# Substitutions in a minibinder for a plasmid replication-relaxation protein

The starting design is a 65-residue minibinder that lays two helices against its target, a protein involved in plasmid replication-relaxation (the sequence may be one domain of it).

Target sequence: MSSESSDSHSCDSCEPNPPTSSNPSPSPSSRRPSRQERLEHLRRLTLRDRTLLGWLAEHYLLSTDQIAKALFPSRRAALVRLATLRSIEAVTRFVDVTTGTGQYLYALGPLGAVLHPTAYTDPDRPAARPPRSSIERTERIVGSHKLRHLLGVNQLFVDLHAYTRTDPNARLLRWWSEQHATAAYAAADIRPDAHGVWSVGDRTVGFFLEHDNNTENLGRVLRKLRAYERLTEFGPRYPVLLRVRSRRREANLLRALAGVPTAMPVATGVHDEHPAGPAWTLTTDPGLRRWLHELPSDHGPDNPATNPHRFTHPDND

Starting design: MKKEIKKYFDKQFDIIYKLLDDFFKKNPDYDDDEEAVKELKLLLKEYKTLSKSKLDFIKKIKKNG

Predicted starting complex, target first:
Amino acid sequence: MSSESSDSHSCDSCEPNPPTSSNPSPSPSSRRPSRQERLEHLRRLTLRDRTLLGWLAEHYLLSTDQIAKALFPSRRAALVRLATLRSIEAVTRFVDVTTGTGQYLYALGPLGAVLHPTAYTDPDRPAARPPRSSIERTERIVGSHKLRHLLGVNQLFVDLHAYTRTDPNARLLRWWSEQHATAAYAAADIRPDAHGVWSVGDRTVGFFLEHDNNTENLGRVLRKLRAYERLTEFGPRYPVLLRVRSRRREANLLRALAGVPTAMPVATGVHDEHPAGPAWTLTTDPGLRRWLHELPSDHGPDNPATNPHRFTHPDND
Amino acid sequence: MKKEIKKYFDKQFDIIYKLLDDFFKKNPDYDDDEEAVKELKLLLKEYKTLSKSKLDFIKKIKKNG
């Protein structure tokens, strides 16, 4: 309800008022920039721009509100910068026609894709076709039922990153896409919606996210939890976060999981609660909300004290 | 040997997962049906028992090895 709803509901493109939007009809971009102009624009990219482009390379799509919340002091500042990044083809823009909001979504453009051809490519599997494969995957997602799921997954990490801008003791050390996490933990045959590493003060918590836009049946939840238990046999014991749409669905899930033994922590939360706040409930202690950094988490061989390279912040790469 | 025991548990979990898949397919609104809720509770009890058995077995192997 906070900042994301006001601009998407008021935009003329979401509620087309046909006569006026056609008068300043969007001119096609005048001309493509020359090679020299592209090189000059690359030199002018800020650290914030490079962070955004890296996120779009890894996570495909972010809404205007998500970008503004995570990286800008205001929505207006974000729109001004995004217009510049669009004009040089560093990003491209879609209208969301599937989630009912009509909001703008941003993805890598052709120049942005040149900068990040292999951001999450396994070194043993070289990128088959940099820039196009991310663009092609993004175009497939924009028109599909998977868009709401992706934006919901990304929202958790946008909220965590935005929190770090107001709390100097908090850091988002890792934000891996489904593809990245699946590849990294292929030996366990798990397919997390995302993987993150969250740090507050001296506590560092790795976690897996399982995002549920709709009712997911308990059998599928149990099957997913079984897969994460395989990882604990040789890897980290990270909490698995089951994030659902409502408190009612969360209560039903907690009741069903009561007494189900697992080798790793399992916690529930809801989409509308801030992930950096006391928003998480362990299935073993269903009456208590905990902060994300308070969840039990055992890095195992991924321990940041002994393997610092595994926790390099993406902004510092 | 240990590999065979892991295969046993994996097979038993696959059986329970299939029963759960079939249950939810037949009972999309199970919360409104007292018989469906009873059936789900029995399936969950079986899952909990199997899960505890596997964890207990793993614990025994680690202590003996």
């Amino acid at each position: 309800m906070s900042s994301e709803s006001s601009d998407s509901h008021s935009c003329d493109s979401c509620e087309p008022n046909p006569p006026t939007s056609s008068n300043p009809s969007p001119s096609p971009s005048s001309r493509r920039p020359s090679r020299q102009e592209r090189l000059e624009h690359l030199r002018r990219l800020t650290l914030r721009d490079r962070t955004l482009l890296g996120w779009l390379a890894e996570h495909y799509l972010l809404s205007t509100d998500q970008i503004a919340k995570a990286l800008f002091p205001s929505r207006r500042a974000a729109l001004v910068r995004l217009a510049t990044l669009r004009s040089i083809e560093a990003v491209t823009r879609f209208v969301d026609v599937t989630t009912g909001t009509g909001q703008y979504l941003y993805a890598l453009g052709p120049l942005g894709a040149v900068l990040h051809p292999t951001a999450y490519t396994d070194p043993d599997r070289p990128a088959a076709r940099p820039p196009r494969s991310s663009i092609e995957r993004t175009e497939r997602i924009v028109g599909s039922h998977k868009l709401r799921h992706l934006l919901g997954v990304n929202q958790l990490f946008v909220d965590l990153h935005a929190y770090t801008r107001t709390d100097p003791n908090a850091r988002l050390l890792r934000w891996w896409s489904e593809q990245h996490a699946t590849a990294a933990y292929a030996a366990a045959d798990i397919r997390p919606d995302a993987h993150g590493v969250w740090s507050v003060g001296d506590r560092t918590v790795g976690f897996f996210l399982e995002h549920d836009n709709n009712t997911e049946n308990l059998g599928r939840v149990l099957r997913k939890l079984r897969a994460y238990e395989r990882l604990t046999e040789f890897g980290p014991r990270y909490p698995v976060l089951l994030r659902v749409r409502s408190r009612r669905r969360e209560a039903n899930l907690l009741r069903a999981l009561a007494g189900v033994p697992t080798a790793m922590p399992v916690a529930t939360g809801v989409h509308d609660e801030h992930p950096a706040g006391p928003a998480w409930t362990l299935t073993t202690d269903p009456g208590l909300r905990r902060w994300l950094h308070e969840l039990p988490s055992d890095h195992g061989p991924d321990n940041p004290a002994t393997n610092p390279h595994r926790f390099t912040h993406p902004d510092n790469d | 040997m240990k590999k065979e025991i892991k295969k046993y548990f994996d097979k038993q979990f696959d059986i329970i997962y299939k029963l759960l898949d079939d249950f939810f397919k037949k009972n999309p609104d199970y919360d409104d049906d007292e018989e469906a809720v009873k059936e789900l509770k029995l399936l969950l009890k079986e899952y909990k028992t199997l899960s505890k058995s596997k964890l207990d077995f793993i614990k025994k192997i680690k202590k003996n090895g």

Binder helix 1 runs along the target helix bearing Leu218, Gly219, Leu222, Arg223 and Arg226. Binder helix 2 meets the same helix and also the target loop from Ala258 to Ala263. All structures and binding effects described here are computed, not measured. Each mutant adds one substitution to the current lead, the best design so far, and is compared with it.

## F24R

What does arginine do in place of Phe24 on binder helix 1? It is predicted to weaken binding greatly. The phenylalanine rests against the target's Asn217 and Leu218, whereas the mutant cannot be placed reliably. A flexible, charged side chain is probably a poor substitute for a ring covering leucine.

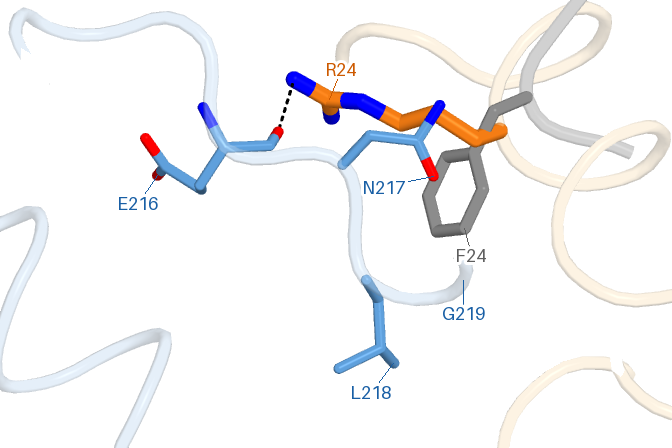
F24R beside target Glu216, Asn217, Leu218 and Gly219, with the old side chain gray, the new one orange and target residues blue. These views use one predicted model apiece and draw its polar contacts as dashes; the discussion ignores those that don't recur across predictions.

## K6Y

How does tyrosine fare at position 6, early in helix 1? K6Y is predicted to weaken binding sharply, and the binder's position becomes uncertain. Lys6 only grazes the target's Glu233. Lost charge attraction may contribute, but so faint a contact does not explain so large an effect.

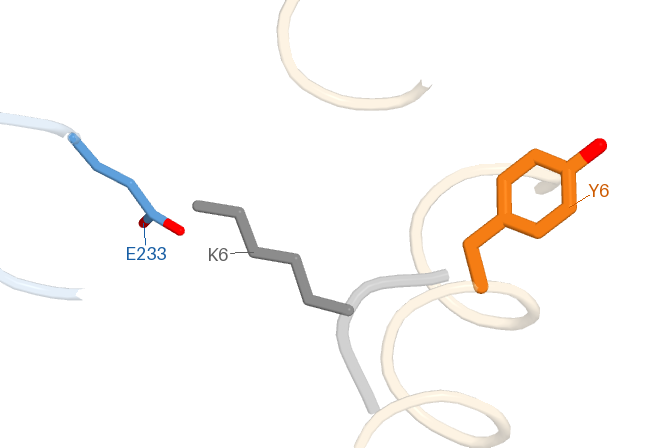
K6Y, overlaid on the earlier design's pose, near target Glu233.

## L44A

What follows when Leu44 on binder helix 2 shrinks to alanine? Predicted binding weakens severely. Leu44 sits against the target's Leu218, and without it no dependable binding arrangement emerges. A methyl group is probably too short to maintain this hydrophobic contact.

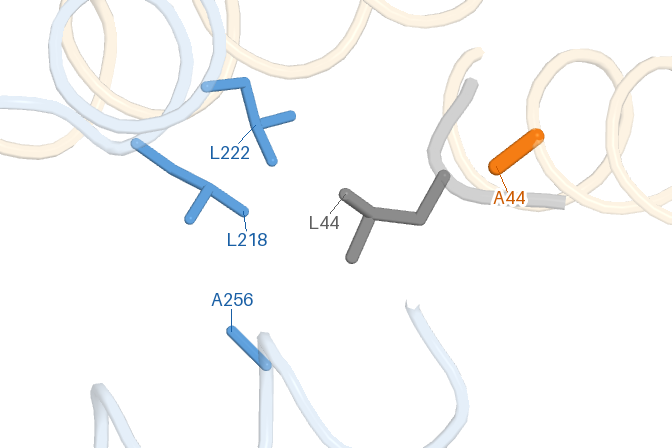
L44A, overlaid on the earlier design's pose, with target Leu218, Leu222 and Ala256.

## K48T

Can threonine stand in for Lys48 on helix 2? This substitution is predicted to weaken binding. The lysine lies along the target's Gly259 and Val260 and hydrogen-bonds to the backbone of Ala258. The mutant's placement is unclear, but threonine likely lacks the reach to do both jobs.

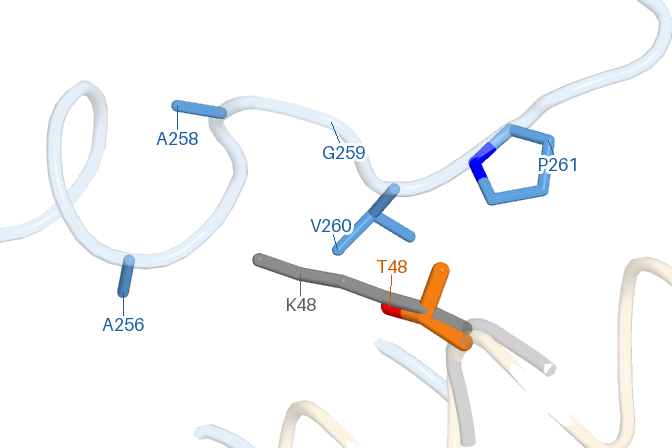
K48T with target Ala256 and Ala258 through Pro261.

## D31L

What does leucine do at position 31, in the loop between the binder's helices? The mutant is predicted to bind much more weakly and has no well-defined docking position. Asp31 only brushes the target's Asn252, so the contacts offer little explanation. The aspartate may help shape the binder's own turn.

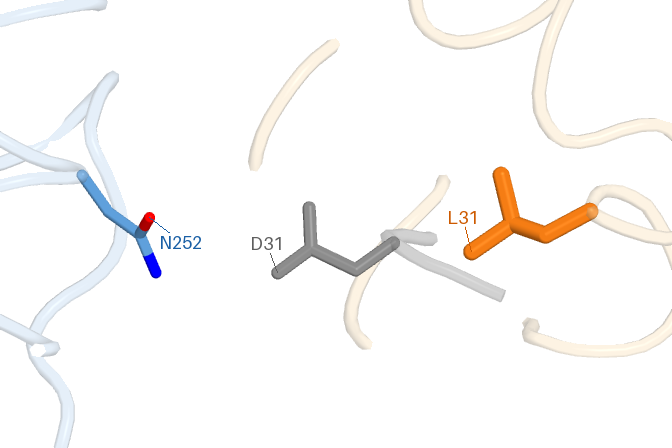
D31L, overlaid on the earlier design's pose, near target Asn252.

## K52I

How does isoleucine compare with Lys52 on helix 2? It is predicted to weaken binding. Lys52 makes only glancing contact with the target's Pro261, and the mutant's orientation is uncertain. This peripheral position may suit a polar residue, though the contacts do not establish why.

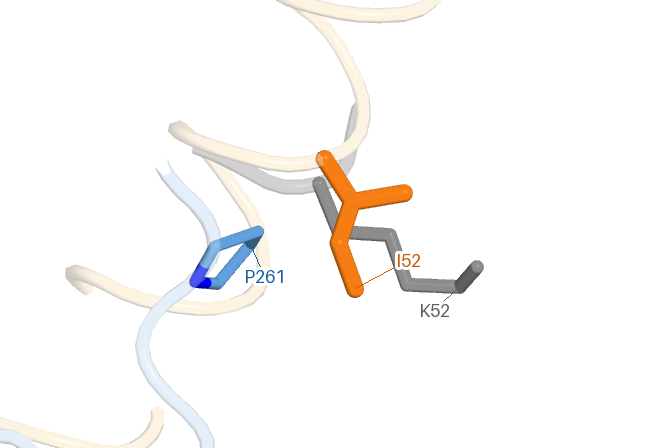
K52I beside target Pro261.

## Y17E

What happens when Tyr17 on helix 1 becomes glutamate? Binding is predicted to weaken. The tyrosine lies against the target's Leu222, Arg223 and Arg226. Glutamate could in principle pair with either arginine, yet no reliable complex results, suggesting that the ring's broad surface matters more than a complementary charge.

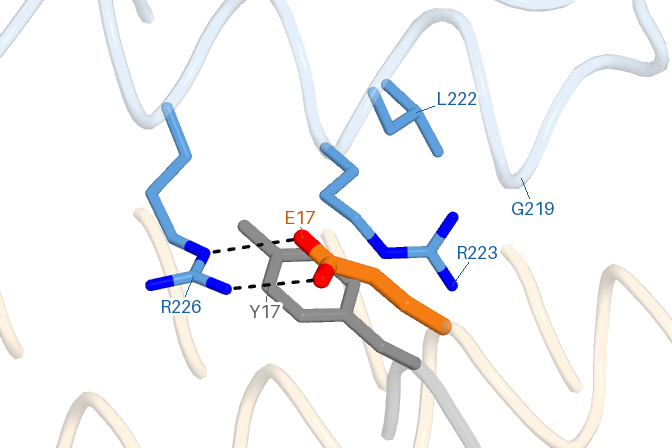
Y17E with target Gly219, Leu222, Arg223 and Arg226.

## L44V

How does valine fare at binder position 44? L44V is predicted to weaken binding drastically, leaving the binding mode unresolved. Like alanine, valine is hydrophobic but shorter than leucine, so contact with the target's Leu218 seems to depend on reach.

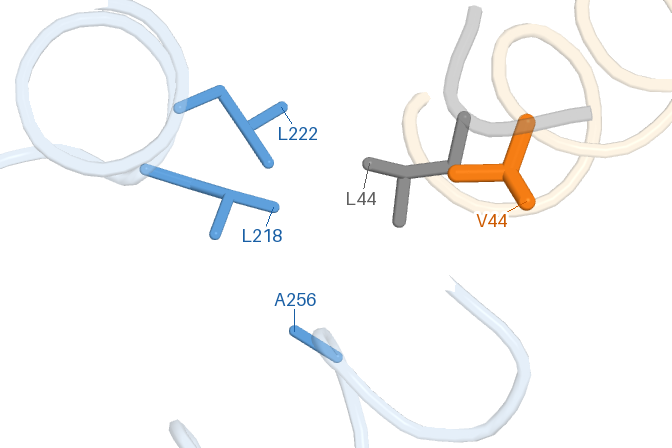
L44V, overlaid on the earlier design's pose, with target Leu218, Leu222 and Ala256.

## L20F

What does phenylalanine do in place of Leu20 on helix 1? It is predicted to strengthen binding. The leucine covers the target's Gly219, while the ring keeps that contact and extends to Leu222. Glycine has no side chain, which plausibly leaves room for a larger partner. This mutant becomes the current lead.

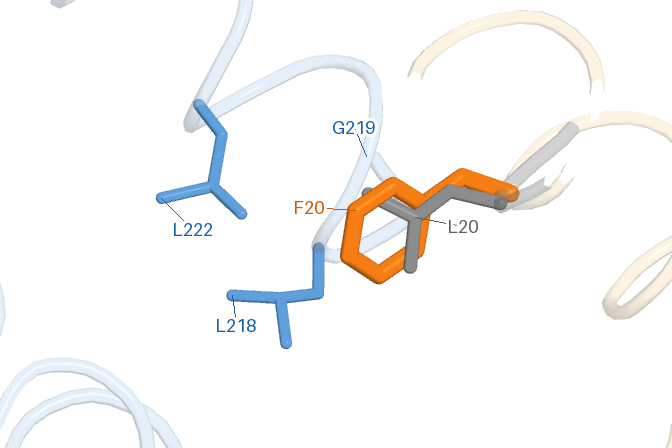
L20F with target Leu218, Gly219 and Leu222.

## K52L

With Phe20 in place, how does leucine fare at position 52? Predicted binding weakens. Leu52 settles against the target's Pro261 more fully than lysine does, but the binder's Leu55 loses contact with target Thr262. A local gain can thus come with a loss nearby, and neither hydrophobic replacement improves on Lys52.

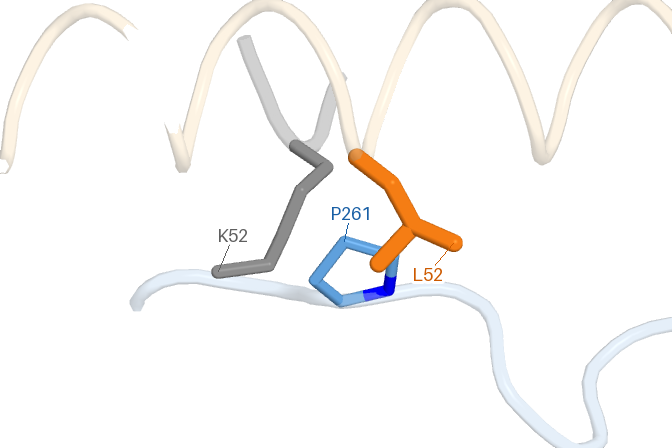
K52L beside target Pro261.

## F24L

Can leucine replace Phe24 on helix 1? The substitution is predicted to weaken binding substantially. The ring's fit against the target's Asn217 and Leu218 gives way to an uncertain arrangement. Together with F24R, this suggests that the site needs a broad aromatic face and that hydrophobicity alone is insufficient.

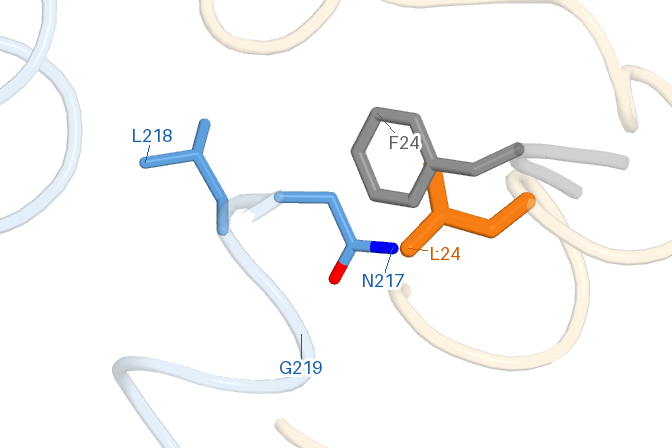
F24L with target Asn217, Leu218 and Gly219.

## Y17V

What is the effect of valine at binder position 17? Much weaker binding is predicted, with no trustworthy placement on the target. In the current lead, Tyr17 rests on the target's Arg223 and Arg226. Valine, like glutamate, lacks a ring to lay against these long side chains.

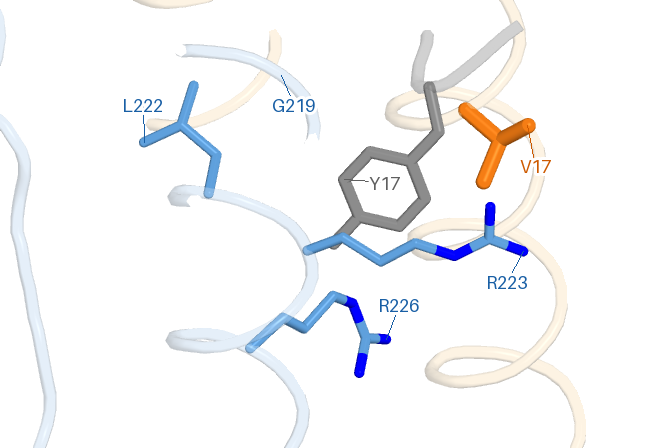
Y17V, overlaid on the earlier design's pose, with target Gly219, Leu222, Arg223 and Arg226.

## Y17F

What happens when Tyr17 becomes phenylalanine? Y17F is predicted to strengthen binding. The ring retains the target's Arg223 and Arg226 and also touches Leu222, which tyrosine no longer does in the Phe20 design. The hydroxyl appears dispensable, and removing it may let the ring sit closer to the leucine. The current lead now carries L20F and Y17F.

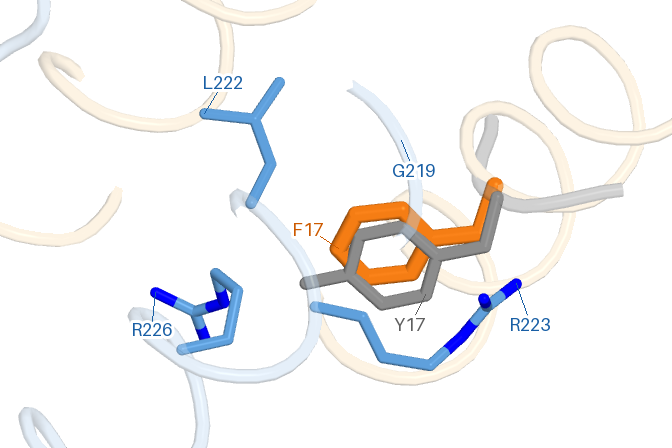
Y17F with target Gly219, Leu222, Arg223 and Arg226.

## Y47L

How does leucine compare with Tyr47 on helix 2? It is predicted to weaken binding markedly. The tyrosine spans Leu222 and Arg226 on the target helix and Val260 on the target loop, whereas the mutant has no convincing bound arrangement. Leucine is probably too small to bridge them.

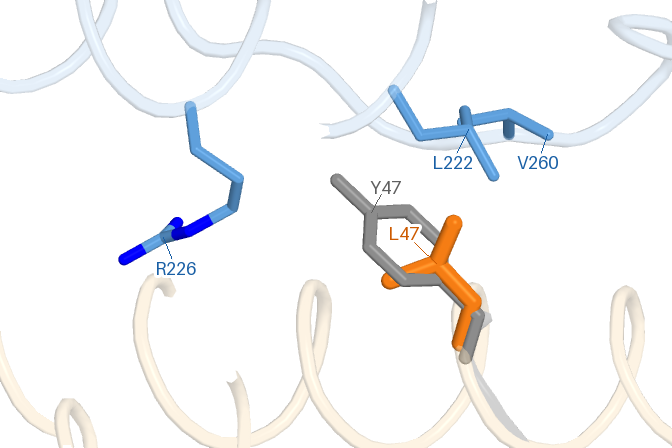
Y47L, overlaid on the earlier design's pose, with target Leu222, Arg226 and Val260.

## K54H

What does histidine do in place of Lys54 on helix 2? It is predicted to strengthen binding greatly. The lysine forms a salt bridge with the target's Glu233 but also brings its positive charge close to Arg226. Histidine, shorter and mostly neutral, only skims both residues. Relief from repulsion apparently outweighs the lost salt bridge, and K54H joins the current lead.

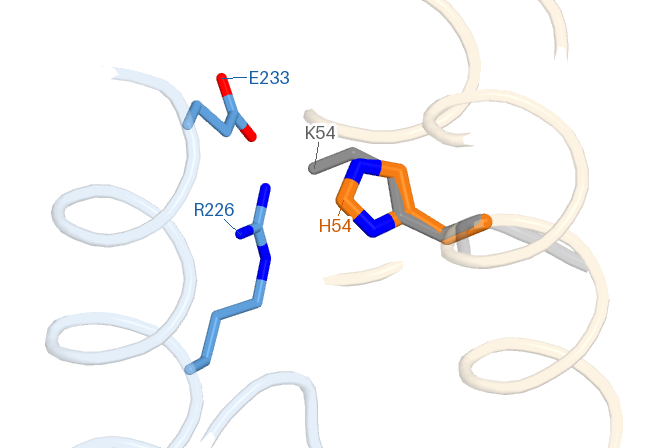
K54H with target Arg226 and Glu233.

## The resulting design

The best design combines L20F, Y17F and K54H. It is predicted to bind far more strongly than the starting design, and its interface is modelled with confidence.

Final sequence: MKKEIKKYFDKQFDIIFKLFDDFFKKNPDYDDDEEAVKELKLLLKEYKTLSKSHLDFIKKIKKNG

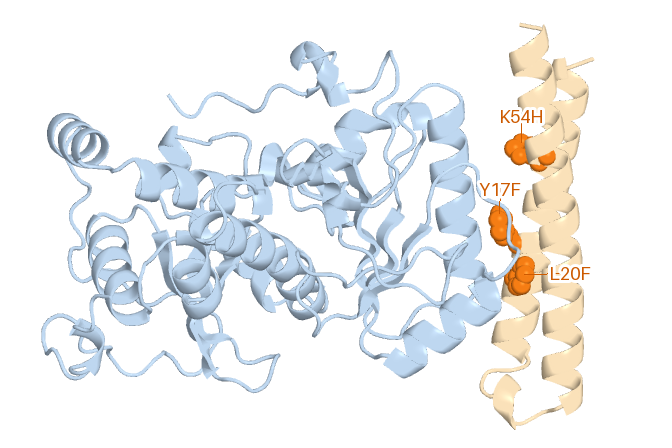
The whole final complex, with the target pale blue, the binder pale orange and the side chains that differ from the start as orange spheres.

## What this target wants from a binder

The predictions favor aromatic side chains along the target helix: binder Phe17 against Leu222, Arg223 and Arg226, Phe20 over Gly219 and Leu222, and Phe24 at Asn217 and Leu218. On binder helix 2, they favor the reach of Leu44 toward Leu218, the ring of Tyr47 between Leu222 and Val260, and the long Lys48 hydrogen-bonding to the Ala258 backbone.

The final model also pairs binder Asp10 and Asp21 with target Arg226 and Arg223, respectively. Binder Phe13 rests on Arg226, Ser51 hydrogen-bonds to the Pro261 backbone, and Leu55 covers Pro261 through Ala263. None of these binder positions is tested by substitution.

Near target Arg226, the predictions prefer histidine to a positively charged lysine at position 54. They disfavor shortening residues 44 and 48, removing the rings at 17, 24 and 47, and placing the tested hydrophobic side chains at the peripheral Lys6, Asp31 and Lys52.